Q: The target is ADP-ribose pyrophosphatase from Parachlamydiales, possibly one domain of it, and the binder is a 66-residue minibinder. What is the target, and where does the binder sit? The sequences are these.
Target: MMVTAQFYQSEKRRFKMKVGVSLVLFRQEEVLLLRRYNTGIDDGCYVLPMGGVDRDETAIEALVREAKEEVNITVHPDAFELVHTMHRLHHLPDGNYFEQIDLFFKLKYFSGEVKNMEPHKCDEVSFYPLDALPKTTVPFICQALDNIRNGVSYSECGWEKATV
Starting binder: MSDDEEDYAKAVKDARAQLREFLGVDLADDATADEILEAVRDNPELLEIAKKMLRMNFEEWRARRR

Computed backbone of the complex, before any changes:
Amino acid sequence: MMVTAQFYQSEKRRFKMKVGVSLVLFRQEEVLLLRRYNTGIDDGCYVLPMGGVDRDETAIEALVREAKEEVNITVHPDAFELVHTMHRLHHLPDGNYFEQIDLFFKLKYFSGEVKNMEPHKCDEVSFYPLDALPKTTVPFICQALDNIRNGVSYSECGWEKATV
Amino acid sequence: MSDDEEDYAKAVKDARAQLREFLGVDLADDATADEILEAVRDNPELLEIAKKMLRMNFEEWRARRR
Repeated sequence: MMVTAQFYQSEKRRFKMKVGVSLVLFRQEEVLLLRRYNTGIDDGCYVLPMGGVDRDETAIEALVREAKEEVNITVHPDAFELVHTMHRLHHLPDGNYFEQIDLFFKLKYFSGEVKNMEPHKCDEVSFYPLDALPKTTVPFICQALDNIRNGVSYSECGWEKATV
Repeated sequence: MSDDEEDYAKAVKDARAQLREFLGVDLADDATADEILEAVRDNPELLEIAKKMLRMNFEEWRARRR
């Protein structure tokens, strides 16, 4: 079966959504968070270690790469467990928005020592208690962590319509 | 002590620290690999994790020698 120009034209018109991967590393009852710095969005707020899936890599490969790049840990792919999936509509202060599928993977084991590897765009790497997250933790991160604690595998964030 | 024996001893030390810090397992400072596995033997998930930590840490120490 040949691939036609009509197929490629159809594929160009389809909406394409980014996939993000997030690292959930627990230290007993605490979770690893980063504080965003000089990134242009949510600066001064806490998030999980996270990044986008690039062309020609799998979600697991992306998270292995991000774990090393952001927090200095070497991770075997088997050490990840998918614990939550979120369809996120992220509203920006200027009134624009973007949407993304976020995959949240729990990390069961790793080697290396957790440290801040990107100080030009992250100014804190620390563990925080799950029941006392920083007040400036980004809301979709709070929602994801709450769902993970409750065994909820899927949620949507930012799609809620206004009610009277 | 051979290079493998040294690297394994370091791997055991790292695995003890990881299990104590991240998973709250009560282990003596000098717990052997066998004592580590015995401490978690009744929790299949922790037992699997402990075995993986030992192997991964050993492989990392061996890799540093090249």

A: Enzymes of this family split ADP-ribose into AMP and ribose 5-phosphate. The site combines strand residues, including Leu25, Arg27 and Phe127, with loop residues Gln28, Thr74 to His76 and Lys108 to Ser111, so it is greasy in places and positively charged in others. Two binder helices cover it. On helix 1, Gln18 hydrogen-bonds to the backbone of target Phe110, Glu21 pairs with target Arg27, and Phe22 packs among target Leu25, Arg27, Phe110 and Phe127. On helix 3, Ile49, Lys52, Met53 and Met56 lie along the 108 to 111 loop, with Met56 also reaching Thr74 to His76.

Q: How are the steps judged?

A: Both the structures and the effect of each substitution are inferred from a structure prediction model; nothing is measured. Each step is compared with the template, the best design so far.

Q: Evaluate Glu21Tyr with Gly24Ala, on helix 1 and the loop after it: better binder, worse binder, or equivalent?

A: A much worse binder, by prediction, so the template stays. Glu21 forms a salt bridge with target Arg27, and its backbone hydrogen-bonds to target Gln28; Gly24 only grazes Gln28. The changed binder isn't placed with confidence, so there are no new contacts to read. Tyr cannot replace the lost negative charge, which probably hurts, but the two substitutions aren't separated.

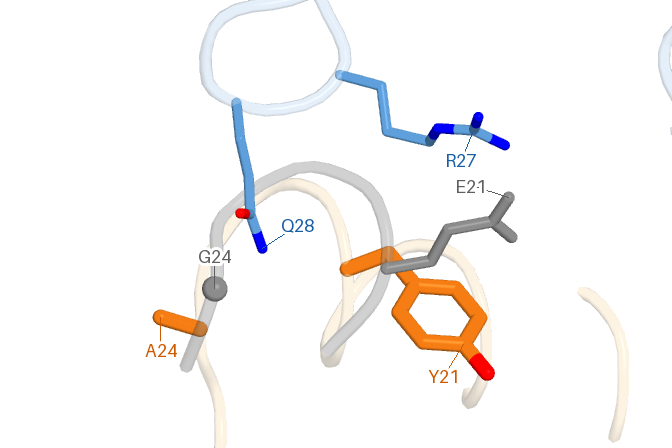
Glu21Tyr and Gly24Ala beside target Arg27 and Gln28, with the old side chains in gray, the new ones in orange and the target's residues in blue. In every panel, a dashed line is a polar contact in that particular model; the description keeps to bonds found in a majority of the models.

Q: Is predicted binding lower or higher after Gln18Thr, on helix 1?

A: Much lower, and the template is kept. Gln18's side chain hydrogen-bonds to the backbone of target Phe110. Thr18 loses that bond and packs against target Tyr109 instead. Elsewhere, Arg20's backbone bond to target Gln28 goes, as do Met56's contacts with Thr74 and Val75, while Asp14 and Ile49 gain contacts with Ser111 and Tyr109. Thr's shorter side chain probably can't make the same bond.

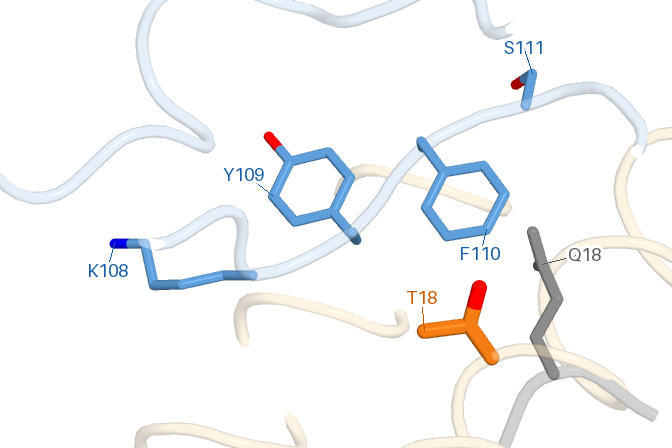
Gln18Thr beside target Lys108, Tyr109, Phe110 and Ser111.

Q: Is predicted binding impaired by Phe22Tyr, in the middle of the helix 1 contact?

A: Not at all; it improves, and Tyr22 joins the template. The new ring keeps every contact Phe22 has, with target Leu25, Arg27, Phe110 and Phe127, plus the backbone pairing with Gln28. The one listed gain is elsewhere, where Ile49 now touches target Tyr109. Tyr keeps the aromatic ring and adds a hydroxyl, but the contacts don't show what that hydroxyl contributes.

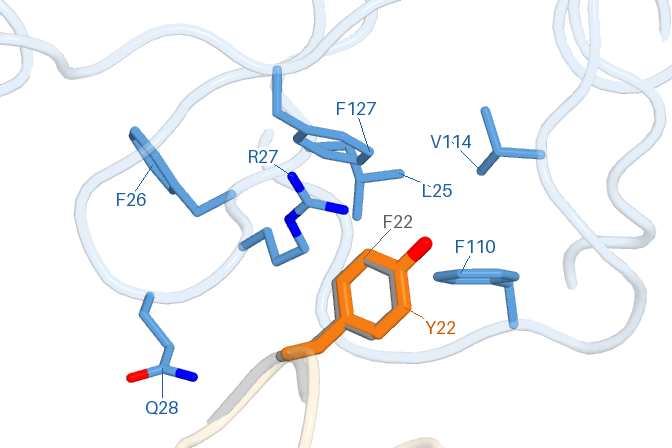
Phe22Tyr beside target Leu25, Phe26, Arg27, Gln28, Phe110, Val114 and Phe127.

Q: Are Asn57Glu and Glu60Asp, near the end of helix 3, tolerated together without loss of predicted affinity?

A: No, some affinity is lost, and the template stands. Asn57 barely meets target Ser111, whereas Glu57 hydrogen-bonds to it. Glu60 has only marginal contact with Thr74 and Ser111, and Asp60 has no steady contact. Gln18 and Glu45 gain contacts, including a salt bridge from Glu45 to target Lys106, yet Arg20's backbone bond to Gln28 and Met56's contacts with Thr74 and Phe110 disappear. Those losses may outweigh the gains; which substitution is responsible is unknown.

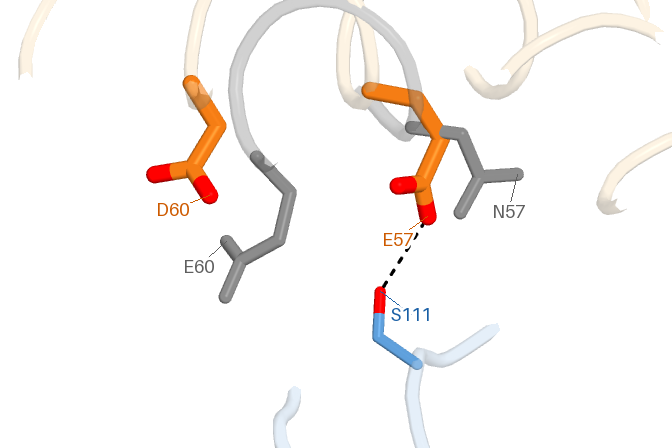
Asn57Glu and Glu60Asp beside target Ser111, with the old binder laid onto the new pose.

Q: Is predicted binding preserved in the variant with Tyr22Trp and Leu23Val, neighbors on helix 1?

A: No, it's greatly reduced, so neither is carried forward. Tyr22 sits among target Leu25, Arg27, Phe110 and Phe127, while Leu23 merely brushes Gln28. The model finds no placement it trusts for the variant, leaving no contacts to compare. Trp's bulk at the busier position is a reasonable suspect, but this pair can't prove it.

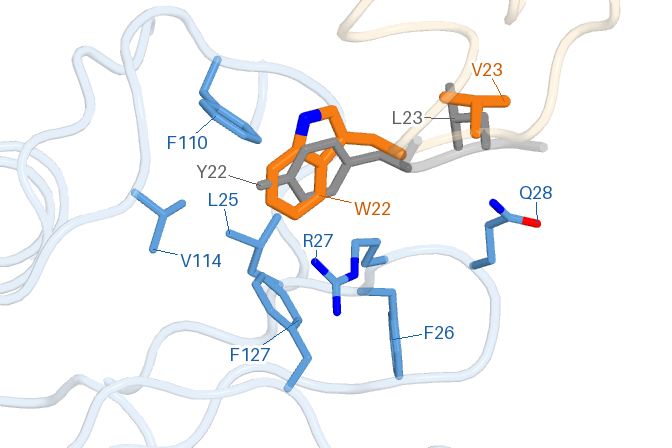
Tyr22Trp and Leu23Val beside target Leu25, Phe26, Arg27, Gln28, Phe110, Val114 and Phe127.

Q: Evaluate Tyr22Trp alone: better binder, worse binder, or equivalent?

A: Again a much worse binder in the prediction, and Tyr22 remains in the template. With Leu23 untouched, Trp22 by itself is enough to cost the design its confident placement. Both side chains are aromatic, so aromaticity alone doesn't satisfy this position; Trp's larger size is the likely problem.

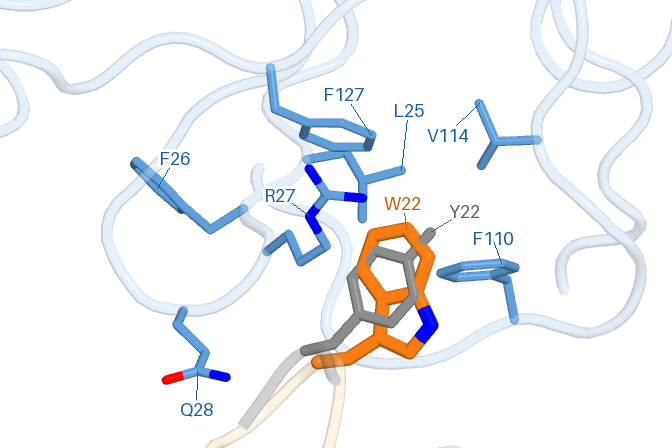
Tyr22Trp beside target Leu25, Phe26, Arg27, Gln28, Phe110, Val114 and Phe127.

Q: Is predicted binding lower or higher after Gln18Ile on helix 1 with Glu60Ser on helix 3?

A: Lower, so the template is unchanged. Ile18 packs on target Tyr109 and Phe110 but gives up Gln18's hydrogen bond to the Phe110 backbone. Ser60 loses Glu60's slight contact with Thr74 and Ser111. The binder also shifts: Arg20's backbone bond to Gln28 and Met56's contacts with Thr74 and His76 are lost, while Asp14 touches Ser111 and Lys52 pairs with Asp78. Ile can't form a side-chain hydrogen bond, a plausible part of the loss, though Ser60 may share it.

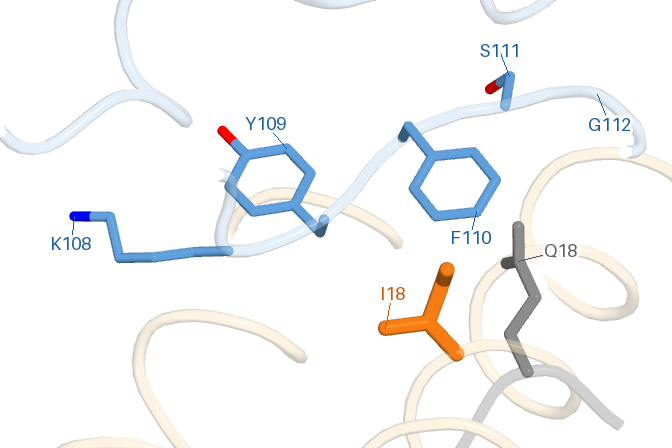
Gln18Ile beside target Lys108, Tyr109, Phe110, Ser111 and Gly112.

Q: Is predicted binding impaired by Glu45Phe, at the start of the helix 3 contact?

A: Yes, badly impaired, and Glu45 stays. Glu45 lies only loosely near target Lys108, while Phe45 packs on it. Gln18 also gains contact with Phe110 and Lys52 a salt bridge with Asp78, against the loss of Arg20's backbone bond to Gln28. The contact count therefore doesn't explain the size of the drop. Losing a negative charge near target lysines may matter.

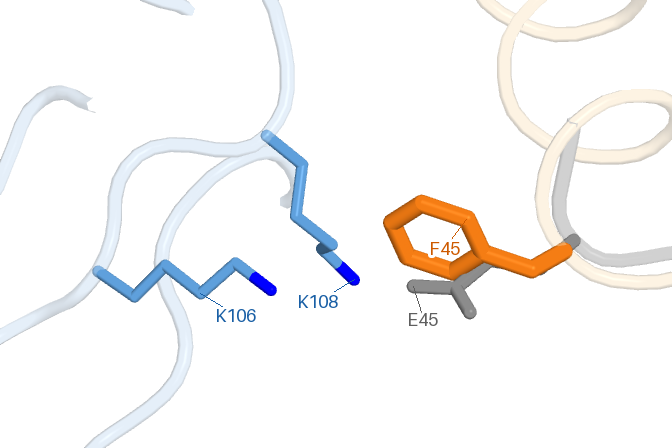
Glu45Phe beside target Lys106 and Lys108.

Q: Is Tyr22Gln tolerated without loss of predicted affinity?

A: No, much of the affinity is lost, and the template keeps Tyr22. Gln is polar but has no ring to fill the space among target Leu25, Arg27, Phe110 and Phe127. The model has no confidence in where this variant sits. The likely reason is that a polar chain alone can't replace the ring's packing.

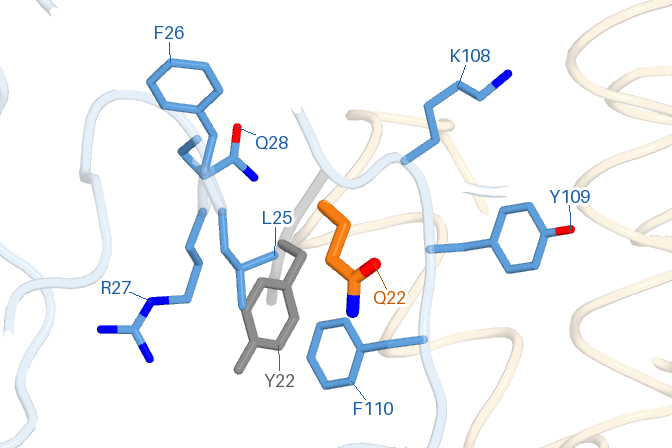
Tyr22Gln beside target Leu25, Phe26, Arg27, Gln28, Lys108, Tyr109 and Phe110.

Q: Is predicted binding preserved with Met53Gln and Glu60Val, both on helix 3?

A: Preserved and improved, so both enter the template. Met53 packs on target Tyr109; Gln53 does too, and its side chain adds a hydrogen bond to the backbone of Phe110. Val60 only skims Ser111, and Ile49 loses its contact with Tyr109. The added bond may help, but the improvement belongs to the pair until one is tested alone.

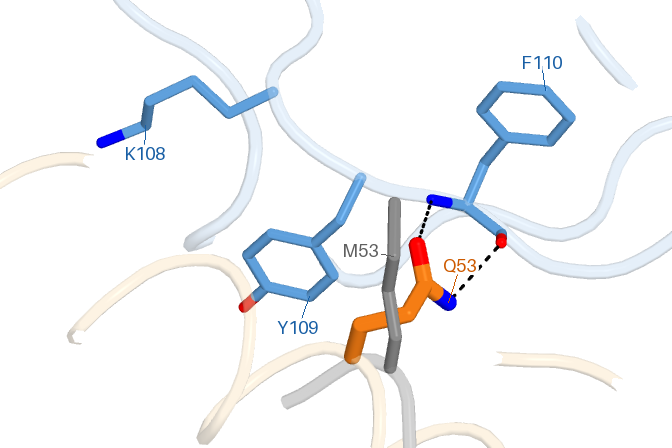
Met53Gln beside target Lys108, Tyr109 and Phe110.

Q: Evaluate Tyr22Trp with Lys52Leu, one on each helix: better binder, worse binder, or equivalent?

A: A far worse binder is predicted, and the template is retained. This time Trp22 is placed, keeping all of Tyr22's contacts and adding target Phe26. Leu52 still packs on Tyr109, as Lys52 does. The contacts therefore don't explain the drop. Trp22 is costly on its own in the earlier template, but what Leu52 adds can't be told.

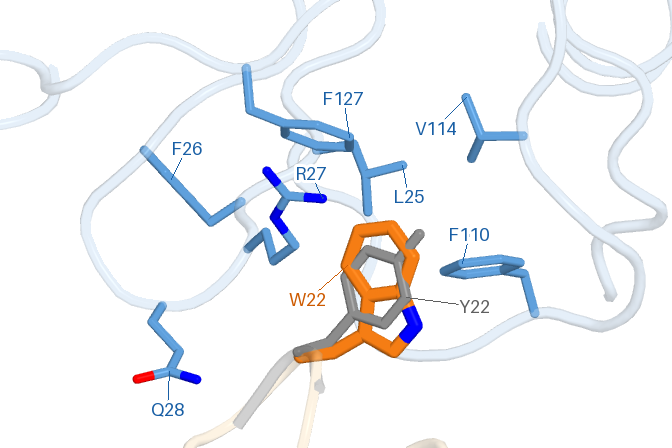
Tyr22Trp beside target Leu25, Phe26, Arg27, Gln28, Phe110, Val114 and Phe127.

Q: Is predicted binding lower or higher after Gly24Asn, in the loop after helix 1?

A: Neither; it's essentially the same, and the template keeps Gly24. Gly24 just grazes target Gln28, while Asn24 packs on it. One extra contact between polar side chains at the edge evidently buys little here.

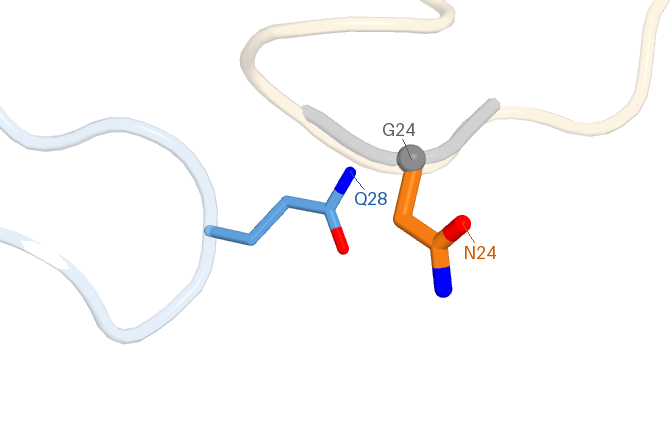
Gly24Asn beside target Gln28.

Q: Is predicted binding impaired by Met56Phe, on helix 3?

A: No, it's enhanced, and Phe56 becomes part of the template. Met56 touches target Thr74, Val75, His76, Tyr109, Phe110 and Ser111, and Phe56 touches the same six. Since the list is unchanged, the gain must lie in something it doesn't show; an aromatic ring may simply suit this partly aromatic surface better.

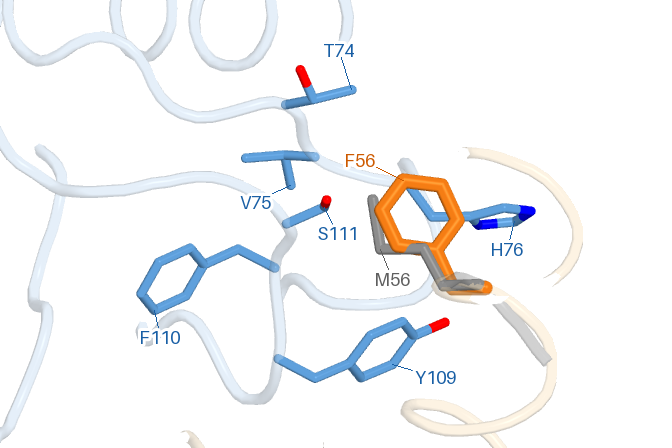
Met56Phe beside target Thr74, Val75, His76, Tyr109, Phe110 and Ser111.

Q: Is Gln53Met, which restores the starting residue, tolerated without loss of predicted affinity?

A: Yes, with affinity about unchanged, so the template keeps Gln53. Met53 still packs on target Tyr109 but lacks the hydrogen bond to the Phe110 backbone. Gln18 gains contact with Phe110 as Phe56 loses it. That bond therefore seems worth little in this template, which leaves open how much Val60 contributed to the earlier paired gain.

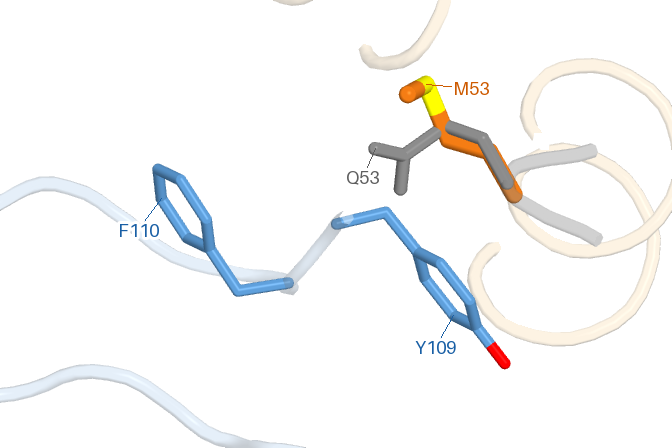
Gln53Met beside target Tyr109 and Phe110.

Q: Is predicted binding preserved with Leu23Thr on helix 1 and Ile49Gly on helix 3?

A: No, it's strongly reduced, and neither is kept. Thr23 only brushes target Gln28, just as Leu23 does. Ile49 packs on Lys108, but Gly49 has no side chain and only skims Tyr109. Gln18's new contact with Phe110 doesn't compensate. The missing side chain at 49 is a likely cause, though Thr23 isn't ruled out.

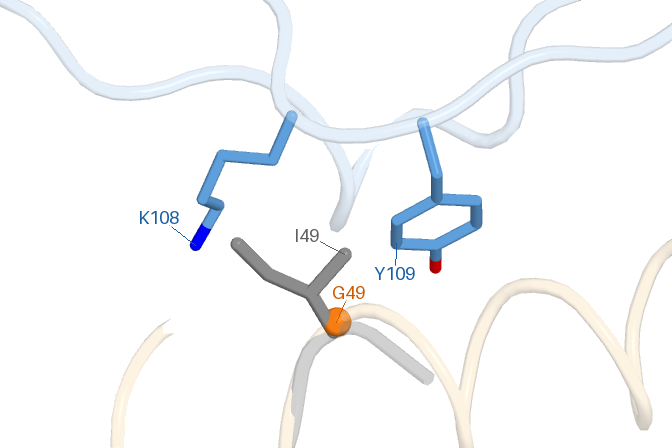
Ile49Gly beside target Lys108 and Tyr109.

Q: Evaluate Phe56Arg on helix 3: better binder, worse binder, or equivalent?

A: A much worse binder, according to the prediction, and Phe56 stays. Phe56 touches six target residues from Thr74 to Ser111. With Arg56 the model can't settle the binder confidently, so no replacement contacts can be read. A long, charged side chain is probably a poor substitute for a greasy one here.

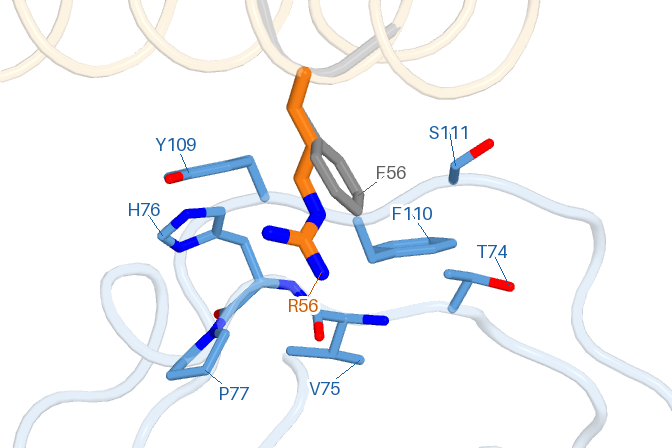
Phe56Arg, laid onto the earlier design's pose, beside target Thr74, Val75, His76, Pro77, Tyr109, Phe110 and Ser111.

Q: Is predicted binding lower or higher after Ile49Val, on helix 3?

A: Neither; it's about the same, and the template keeps Ile49. Val49 packs on target Lys108 just as Ile49 does. The two are close in size and both greasy, which probably explains why the swap is neutral.

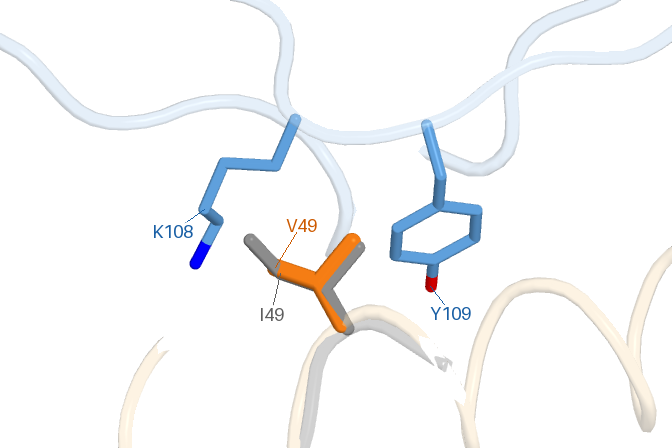
Ile49Val beside target Lys108 and Tyr109.

Q: Which design is best overall, and how does it differ from the start?

A: The best is the template carrying Phe22Tyr, Met53Gln, Met56Phe and Glu60Val. It is predicted to bind far better than the starting design, with a confidently modelled interface, though whether it really binds is unknown.
Final binder: MSDDEEDYAKAVKDARAQLREYLGVDLADDATADEILEAVRDNPELLEIAKKQLRFNFEVWRARRR

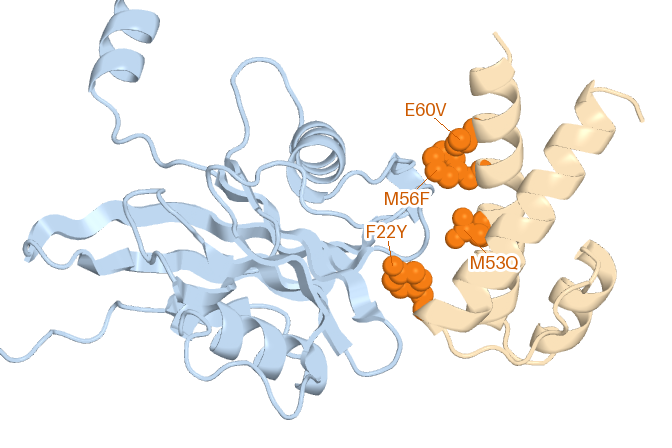
The whole final complex, with the target in pale blue, the binder in pale orange and the side chains that differ from the start as orange spheres.

Q: So what does this target want from a binder?

A: The predictions favor two anchors. Position 22 wants an aromatic ring of the right size among target Leu25, Arg27, Phe110 and Phe127: Tyr beats Phe, while Trp and Gln fail badly. Position 56 wants a greasy side chain against Thr74 to His76 and Tyr109 to Ser111: Phe beats Met, and Arg is to be avoided.

Around them, position 18 favors Gln, which bonds to the Phe110 backbone; Thr does much worse, and Ile also loses ground, though alongside Glu60Ser. Position 45 favors Glu over Phe. Glu21 is best kept for its pairing with target Arg27, although its only test comes with a second substitution. Position 49 accepts Ile or Val, and Gly looks risky, again from a paired test. Position 53 takes Gln or Met about equally, and position 24 takes Gly or Asn. At position 60, Val appears in a gain and Asp and Ser in losses, always with a partner, so that preference is tentative.

The broader lesson is that more contacts don't guarantee a better prediction: Phe45 and the placed Trp22 both gain contacts and still fall far behind.